Substitutions in a nanobody against archaeal TreF

The starting design was a 113-residue nanobody (VHH) that had no well-defined position on its target, TreF from Archaea. All structures here were predicted and the effect of each substitution was inferred from those predictions, with nothing measured. Residues are numbered sequentially along each chain, without an antibody numbering scheme.

Target sequence: MKTYLMIWYNSDGGATPSEIKNRLMSLGFQPIQGPYDYVYDWGDNVDVYEILEFGDKVHLSLQDMGVIFKLETSEGYH

Starting design: DVQLQASGGGSVQAGGSLRLSCVASQNISNIITVGWYRQVPGSQRERVALIIGDSIKYAGSVEGRFTISRDNAKNSIYLQMNNLKPEDSAVYYCRANHGTAYWGQGTQVTVSS

Candidate 1. T33S/G53E trimmed a methyl group in CDR1 and added an acidic side chain in CDR2. Neither original residue had reliable contacts. Afterwards, the binder was predicted to hold the target about as tightly as the starting design did. It still had no settled position, and the starting design remained the running best.

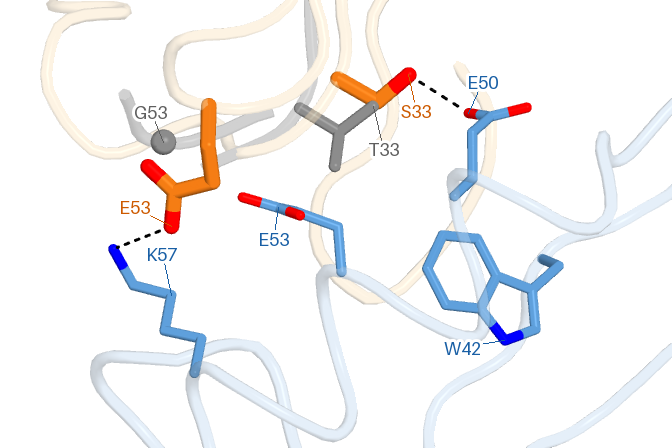
T33S/G53E near target W42, E50, E53 and K57, with old side chains in gray, new ones in orange and target residues in blue. Each close-up shows one of several predicted models, with close polar atoms joined by dashes; the discussion ignores those that don't recur across predictions.

Candidate 2. I52N/A101D put polar side chains in place of two nonpolar ones, in CDR2 and CDR3, neither with a known partner on the target. According to the model, the pair likely diminished binding. The variant could not be placed reliably either, so no contact explained the decline.

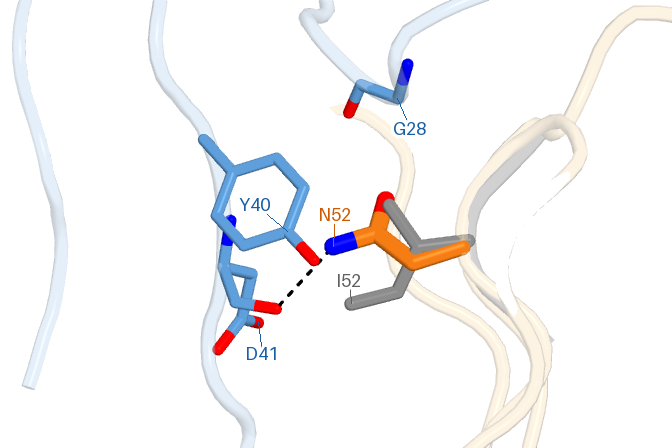
I52N near target G28, Y40 and D41, with the old binder laid onto the new pose.

Candidate 3. R95I/N97P removed a positive charge from CDR3 and constrained its backbone with proline, again at positions without established contacts. The predicted outcome was a less stable complex. The binding site remained uncertain, and the loss could not be assigned to either substitution.

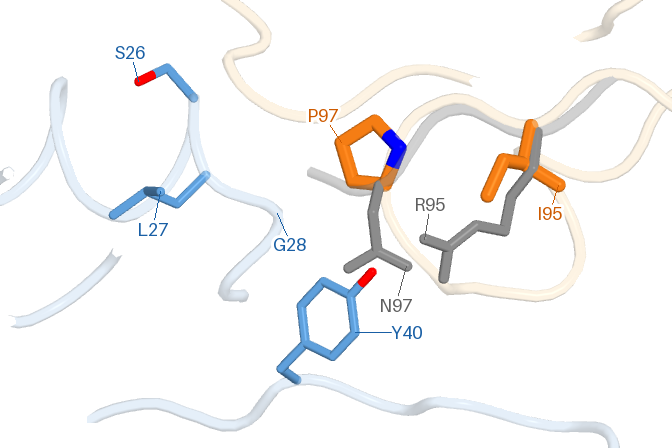
R95I/N97P near target S26, L27, G28 and Y40, with the old binder laid onto the new pose.

Candidate 4. K57L/N97M replaced a lysine in CDR2 and an asparagine in CDR3, both without defined contacts, with hydrophobic residues. The computed effect was to strengthen binding greatly, and the nanobody now took up a definite position. Binder M97 lay against target W42 and made a backbone hydrogen bond to target Y40, while binder L57 only grazed target D47. A flexible, nonpolar methionine suits an aromatic surface and may have anchored CDR3 on this target strand, although the two substitutions came together. Both were carried forward in the new running best.

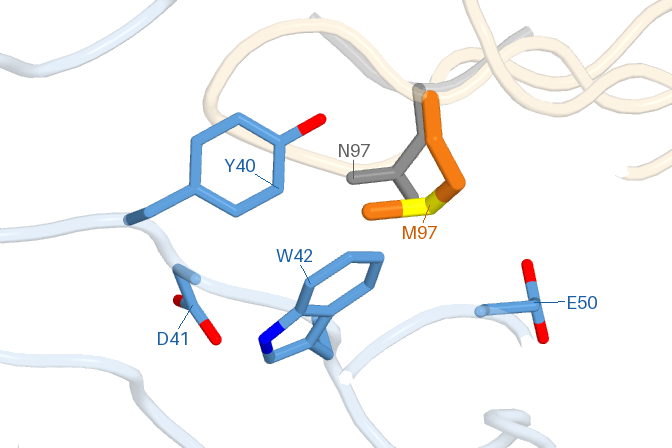
N97M beside target Y40, D41, W42 and E50.

Candidate 5. I32F enlarged a CDR1 side chain that rested on F54 and K57 in a target helix. The variant was predicted to bind more avidly than the running best. Binder F32 kept both contacts and added target E53, and binder Y37, in the framework, gained a hydrogen bond to the backbone of target N45. The ring probably covered more of the helix, meeting another aromatic and the nonpolar stems of two charged side chains. I32F joined the running best.

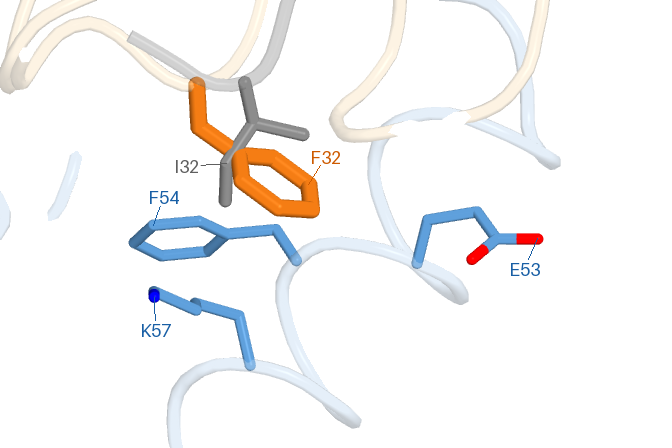
I32F beside target E53, F54 and K57.

Candidate 6. T33R/G99L altered a CDR1 threonine that sat against target E50 and a CDR3 glycine whose backbone hydrogen-bonded to target Y40 and to the backbone of target D41. In predicted binding, this was a large step backward. The nanobody lost its defined position. Arginine might seem a natural partner for glutamate, but both replacements added bulk at close contacts, and either could have caused the loss.

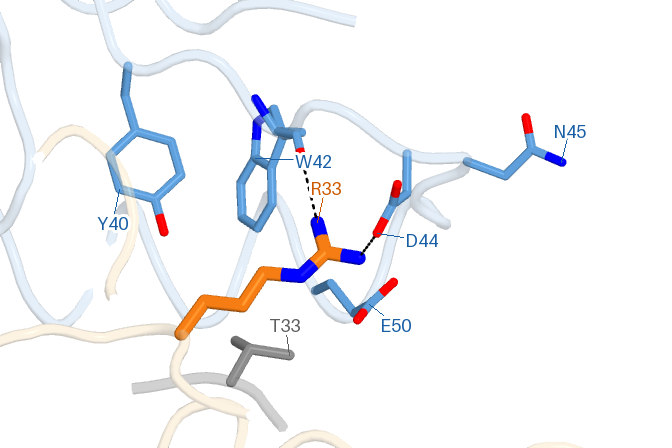
T33R near target Y40, W42, D44, N45 and E50.

Candidate 7. I52V/G99L shortened a CDR2 isoleucine that lay across target Y49, E50 and E53, and again put leucine in place of the glycine bonded to the target strand. The binder was then expected to hold on far more loosely than the running best, and no reliable arrangement emerged. G99L was common to this candidate and the previous one, making it the likelier cause, but the effect of valine was not separated.

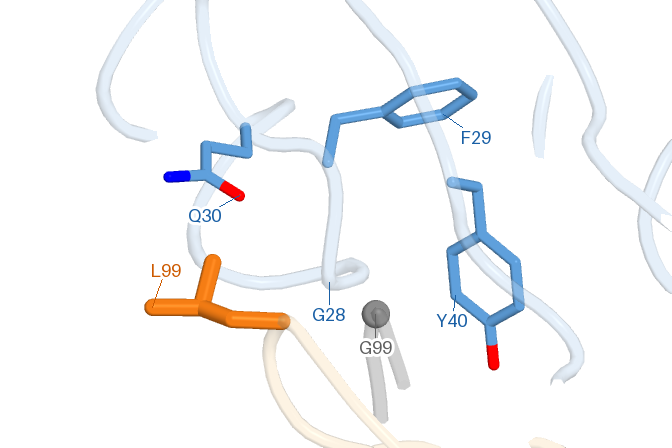
G99L near target G28, F29, Q30 and Y40.

Candidate 8. L57E put an acid in place of the CDR2 leucine, which by now rested on target Y49. The model indicated that this likely reduced binding. Binder E57 still touched Y49, so the list of contacts did not explain the loss. A charged group is plausibly a poorer cover for a tyrosine ring, and nearby target D47 may also have repelled it. Leucine stayed.

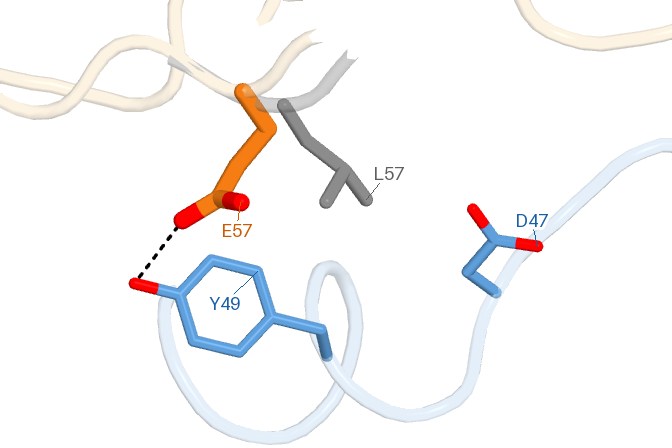
L57E beside target D47 and Y49.

Candidate 9. H98L/G99Y changed adjacent CDR3 residues: the histidine that contacted target L27 and G28, and the glycine bonded to target Y40 and D41. The pair was predicted to destabilize the complex severely, and the binder's placement became uncertain. Tyrosine may have been too large for the glycine's position, which left the worth of leucine at 98 unknown.

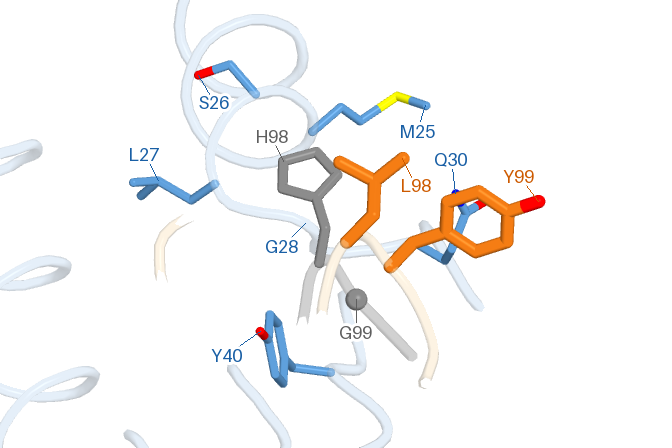
H98L/G99Y near target M25, S26, L27, G28, Q30 and Y40.

Candidate 10. G99P changed only the glycine that paired with target Y40 and D41. Its modelled effect was to weaken binding sharply, leaving no dependable docking position. Here a substitution at 99 was enough by itself. Proline lacks a backbone NH and restricts the chain, but the losses with leucine and tyrosine suggested a broader requirement: the loop may need glycine's small size or conformational freedom to reach the target strand.

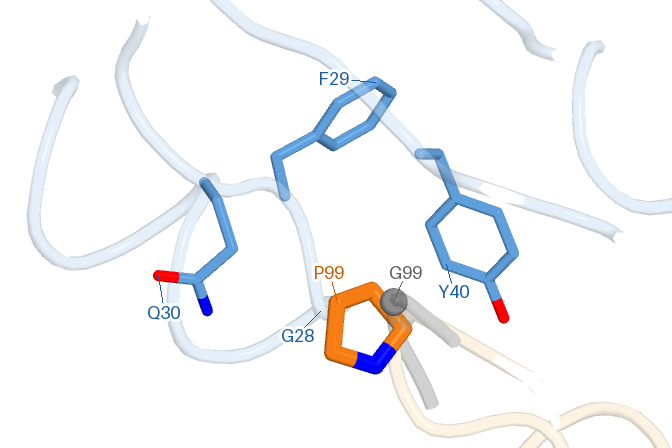
G99P near target G28, F29, Q30 and Y40, with the variant laid onto the earlier design's pose.

Candidate 11. L57K restored the original CDR2 lysine where leucine lay against target Y49. This variant was expected to bind less avidly than the running best. The nanobody stayed docked and its lysine still touched Y49. Since both charges did worse than leucine, nonpolar character probably mattered more here than any attraction to or repulsion from target D47. Leucine thus helped the prediction, but was not needed for docking in this background.

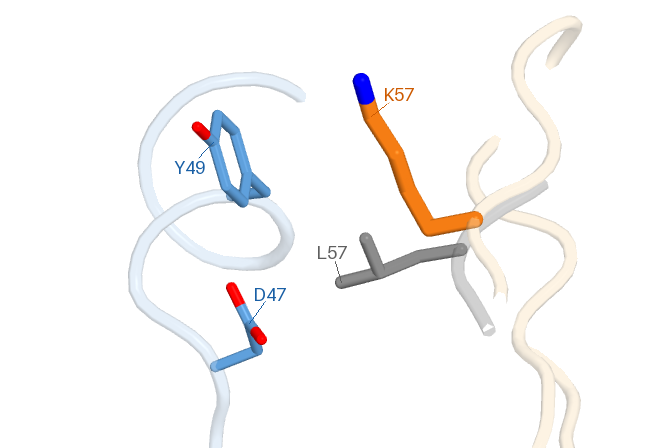
L57K beside target D47 and Y49.

Candidate 12. F32K/L57M exchanged the ring on target E53, F54 and K57 for lysine, and the leucine on target Y49 for methionine. For predicted binding, this was a major setback, with no clear placement remaining. Position 57 had accepted even charged residues without undocking, so F32K was the stronger suspect, though it was not tested alone. It removed an aromatic contact and may have brought a positive charge close to target K57.

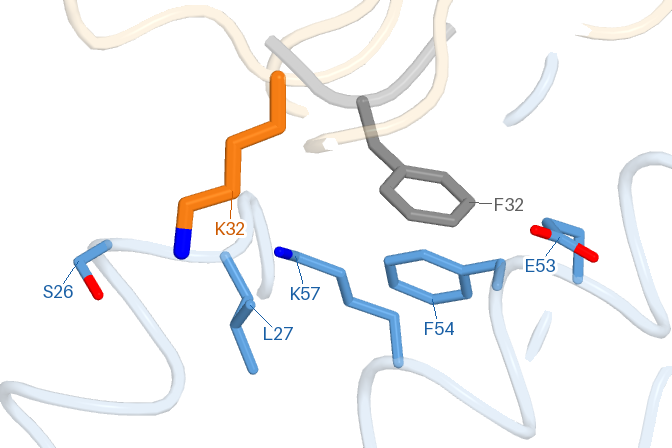
F32K near target S26, L27, E53, F54 and K57.

Candidate 13. H98F/A101P changed the CDR3 histidine on target L27 and G28, and an alanine that only brushed target D41 and W42. With these substitutions, the binder was predicted to grip the target more tightly than the running best. Binder F98 reached target S26 as well as L27 and G28, and binder P101 settled against target W42 and G43. Phenylalanine offers a less polar ring, while proline stacks well on tryptophan and may have stiffened the loop. Their shares could not be separated, and both entered the running best.

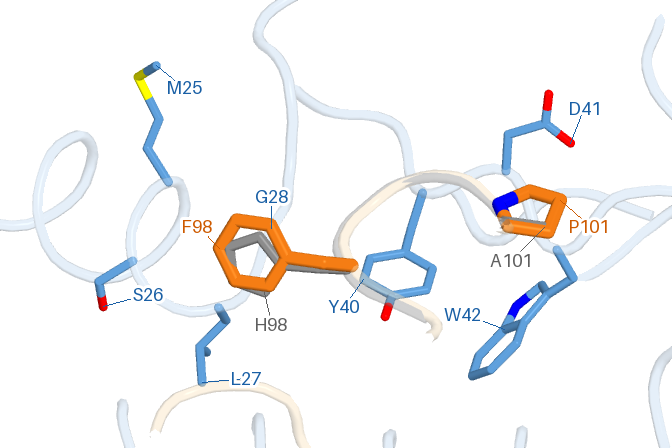
H98F/A101P beside target M25, S26, L27, G28, Y40, D41 and W42.

Candidate 14. T100R placed a long, positive side chain at a CDR3 position in marginal contact with target D41. By the model's account, it likely had no effect on binding. The arginine also made only glancing contact and formed no salt bridge with D41, perhaps because it pointed mostly into solvent. Threonine was retained.

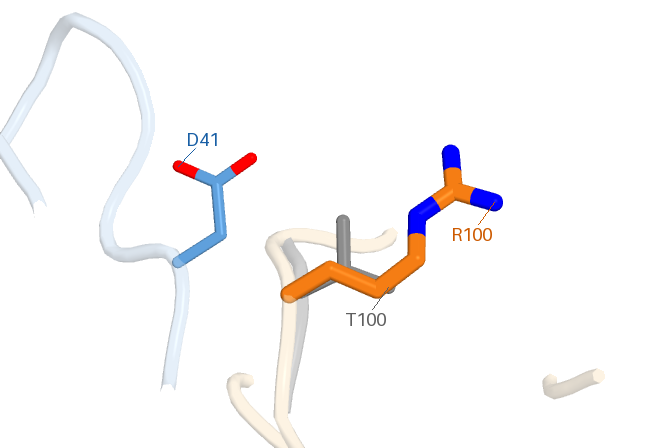
T100R beside target D41.

Candidate 15. F32S/G99T took the CDR1 ring off target E53, F54 and K57 and put a branched side chain on the glycine bonded to target Y40 and D41. The predicted result was a much less stable complex with no consistent position. Lost helix packing and disturbed backbone pairing were each plausible causes.

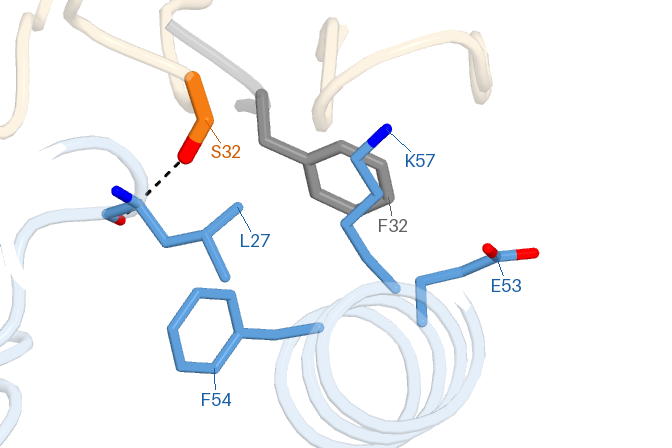
F32S near target L27, E53, F54 and K57.

Candidate 16. S55I replaced a CDR2 serine that scarcely reached target E53. Its computed effect was to leave binding essentially as it was. The isoleucine did lie against E53, but covering more of a charged, probably exposed side chain apparently offered little. The running best kept its serine.

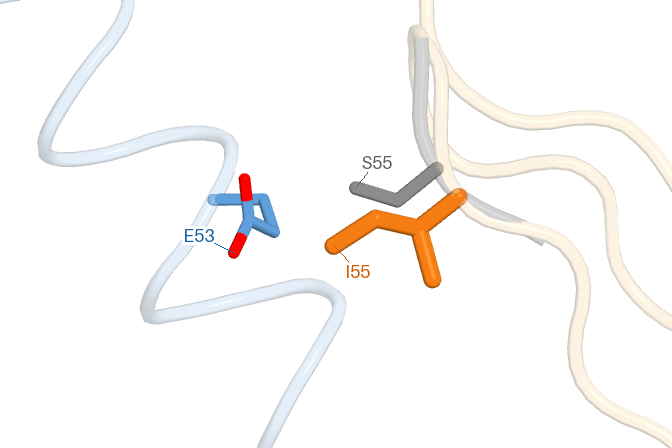
S55I beside target E53.

Candidate 17. L57A/G99N cut back the leucine, now touching target D47 and Y49, and put asparagine in place of the glycine on the target strand. The variant was predicted to bind far less avidly than the running best and could not be placed with confidence. Alanine probably gave up packing, but the size of the loss resembled that of the other position 99 variants. Even asparagine, which can often adopt glycine-like backbone angles, did not appear to stand in for it.

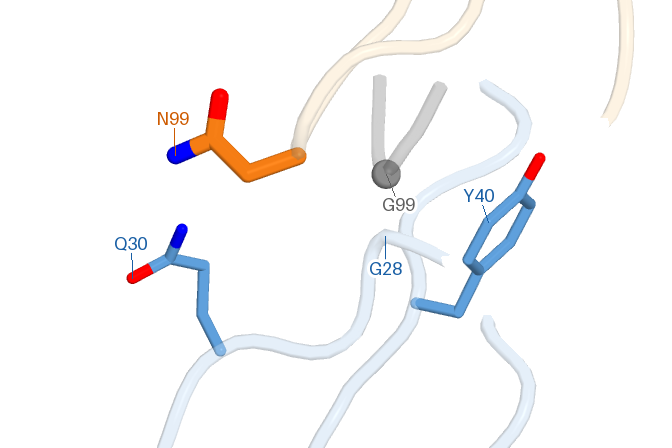
G99N near target G28, Q30 and Y40.

Candidate 18. F32Y/G99F added a hydroxyl to the ring on target E53, F54 and K57, and a whole ring to the glycine paired with target Y40 and D41. In terms of modelled binding, it fell far behind the running best, and the docked arrangement was lost. Given the earlier results at 99, G99F could have accounted for this, so little was learned about tyrosine at 32.

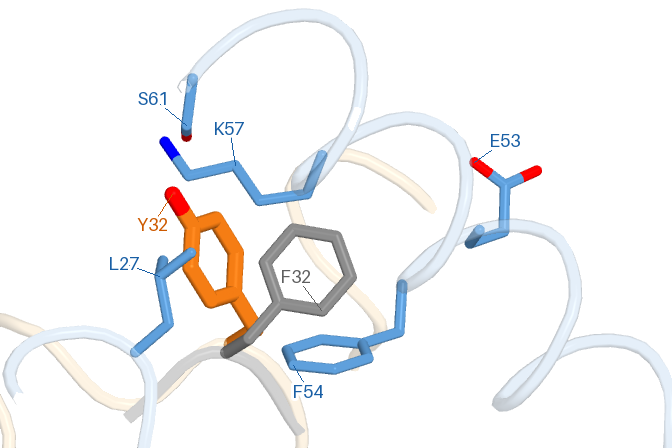
F32Y near target L27, E53, F54, K57 and S61, with the variant laid onto the earlier design's pose.

Candidate 19. T33K changed only the CDR1 threonine against target E50. The binder was then predicted to hold the target far more loosely, with no stable placement. A complementary charge was evidently not enough. The site was probably too tight for a long side chain, and binder R95 already formed a salt bridge with E50. This suggested that T33R could also have contributed to the loss in candidate 6.

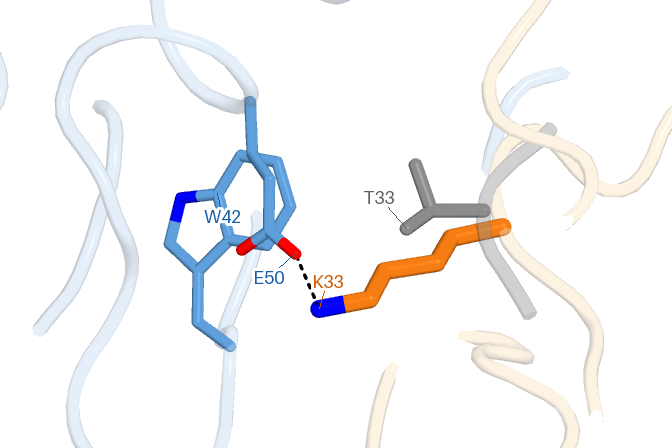
T33K near target W42 and E50.

The best design overall was candidate 13, which carried I32F/K57L/N97M/H98F/A101P. It had a confidently modelled interface and was predicted to bind far better than the starting design.

Final design: DVQLQASGGGSVQAGGSLRLSCVASQNISNIFTVGWYRQVPGSQRERVALIIGDSILYAGSVEGRFTISRDNAKNSIYLQMNNLKPEDSAVYYCRAMFGTPYWGQGTQVTVSS

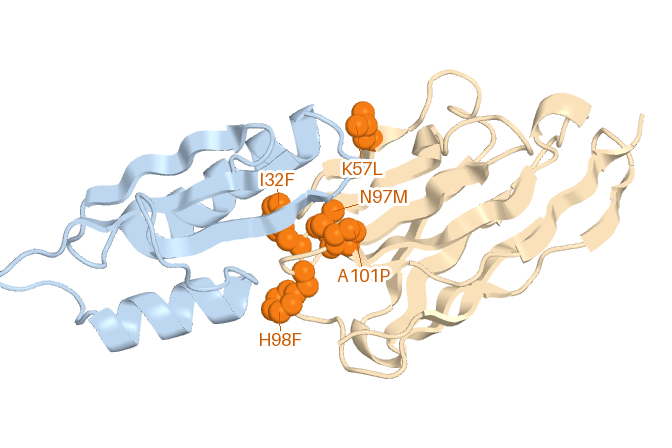
The final complex, with the target in pale blue, the binder in pale orange and side chains that differ from the start as orange spheres.

Against TreF, the predictions favored a CDR3 laid along the target strand from Y40 to G43. Binder G99 and M97 supplied backbone hydrogen bonds, with nonpolar side chains around them: M97 on target Y40 and W42, F98 on target S26 to G28, and P101 on target W42 and G43. On the target helix spanning Y49 to K57, they favored an aromatic ring at binder position 32, leucine at 57 and the compact threonine at 33, with binder I52 and L50 adding packing.

Polar contacts completed the modelled interface. Binder R95 paired with target E50 and binder R47 with target D47, while binder R95 and Y37 hydrogen-bonded to the backbone of target N45, whose residue also contacted binder W103. None of these binder positions was varied in a docked design.

The predictions argued against replacing binder G99, since every variant that did so lost its position on the target, although only proline was tried alone. They also disfavored long basic residues at 33, either charge at 57 and, less certainly, giving up the ring at 32. Arginine at 100 and isoleucine at 55 brought no predicted gain, so a nearby opposite charge or one more contact was not in itself a reason to expect better binding.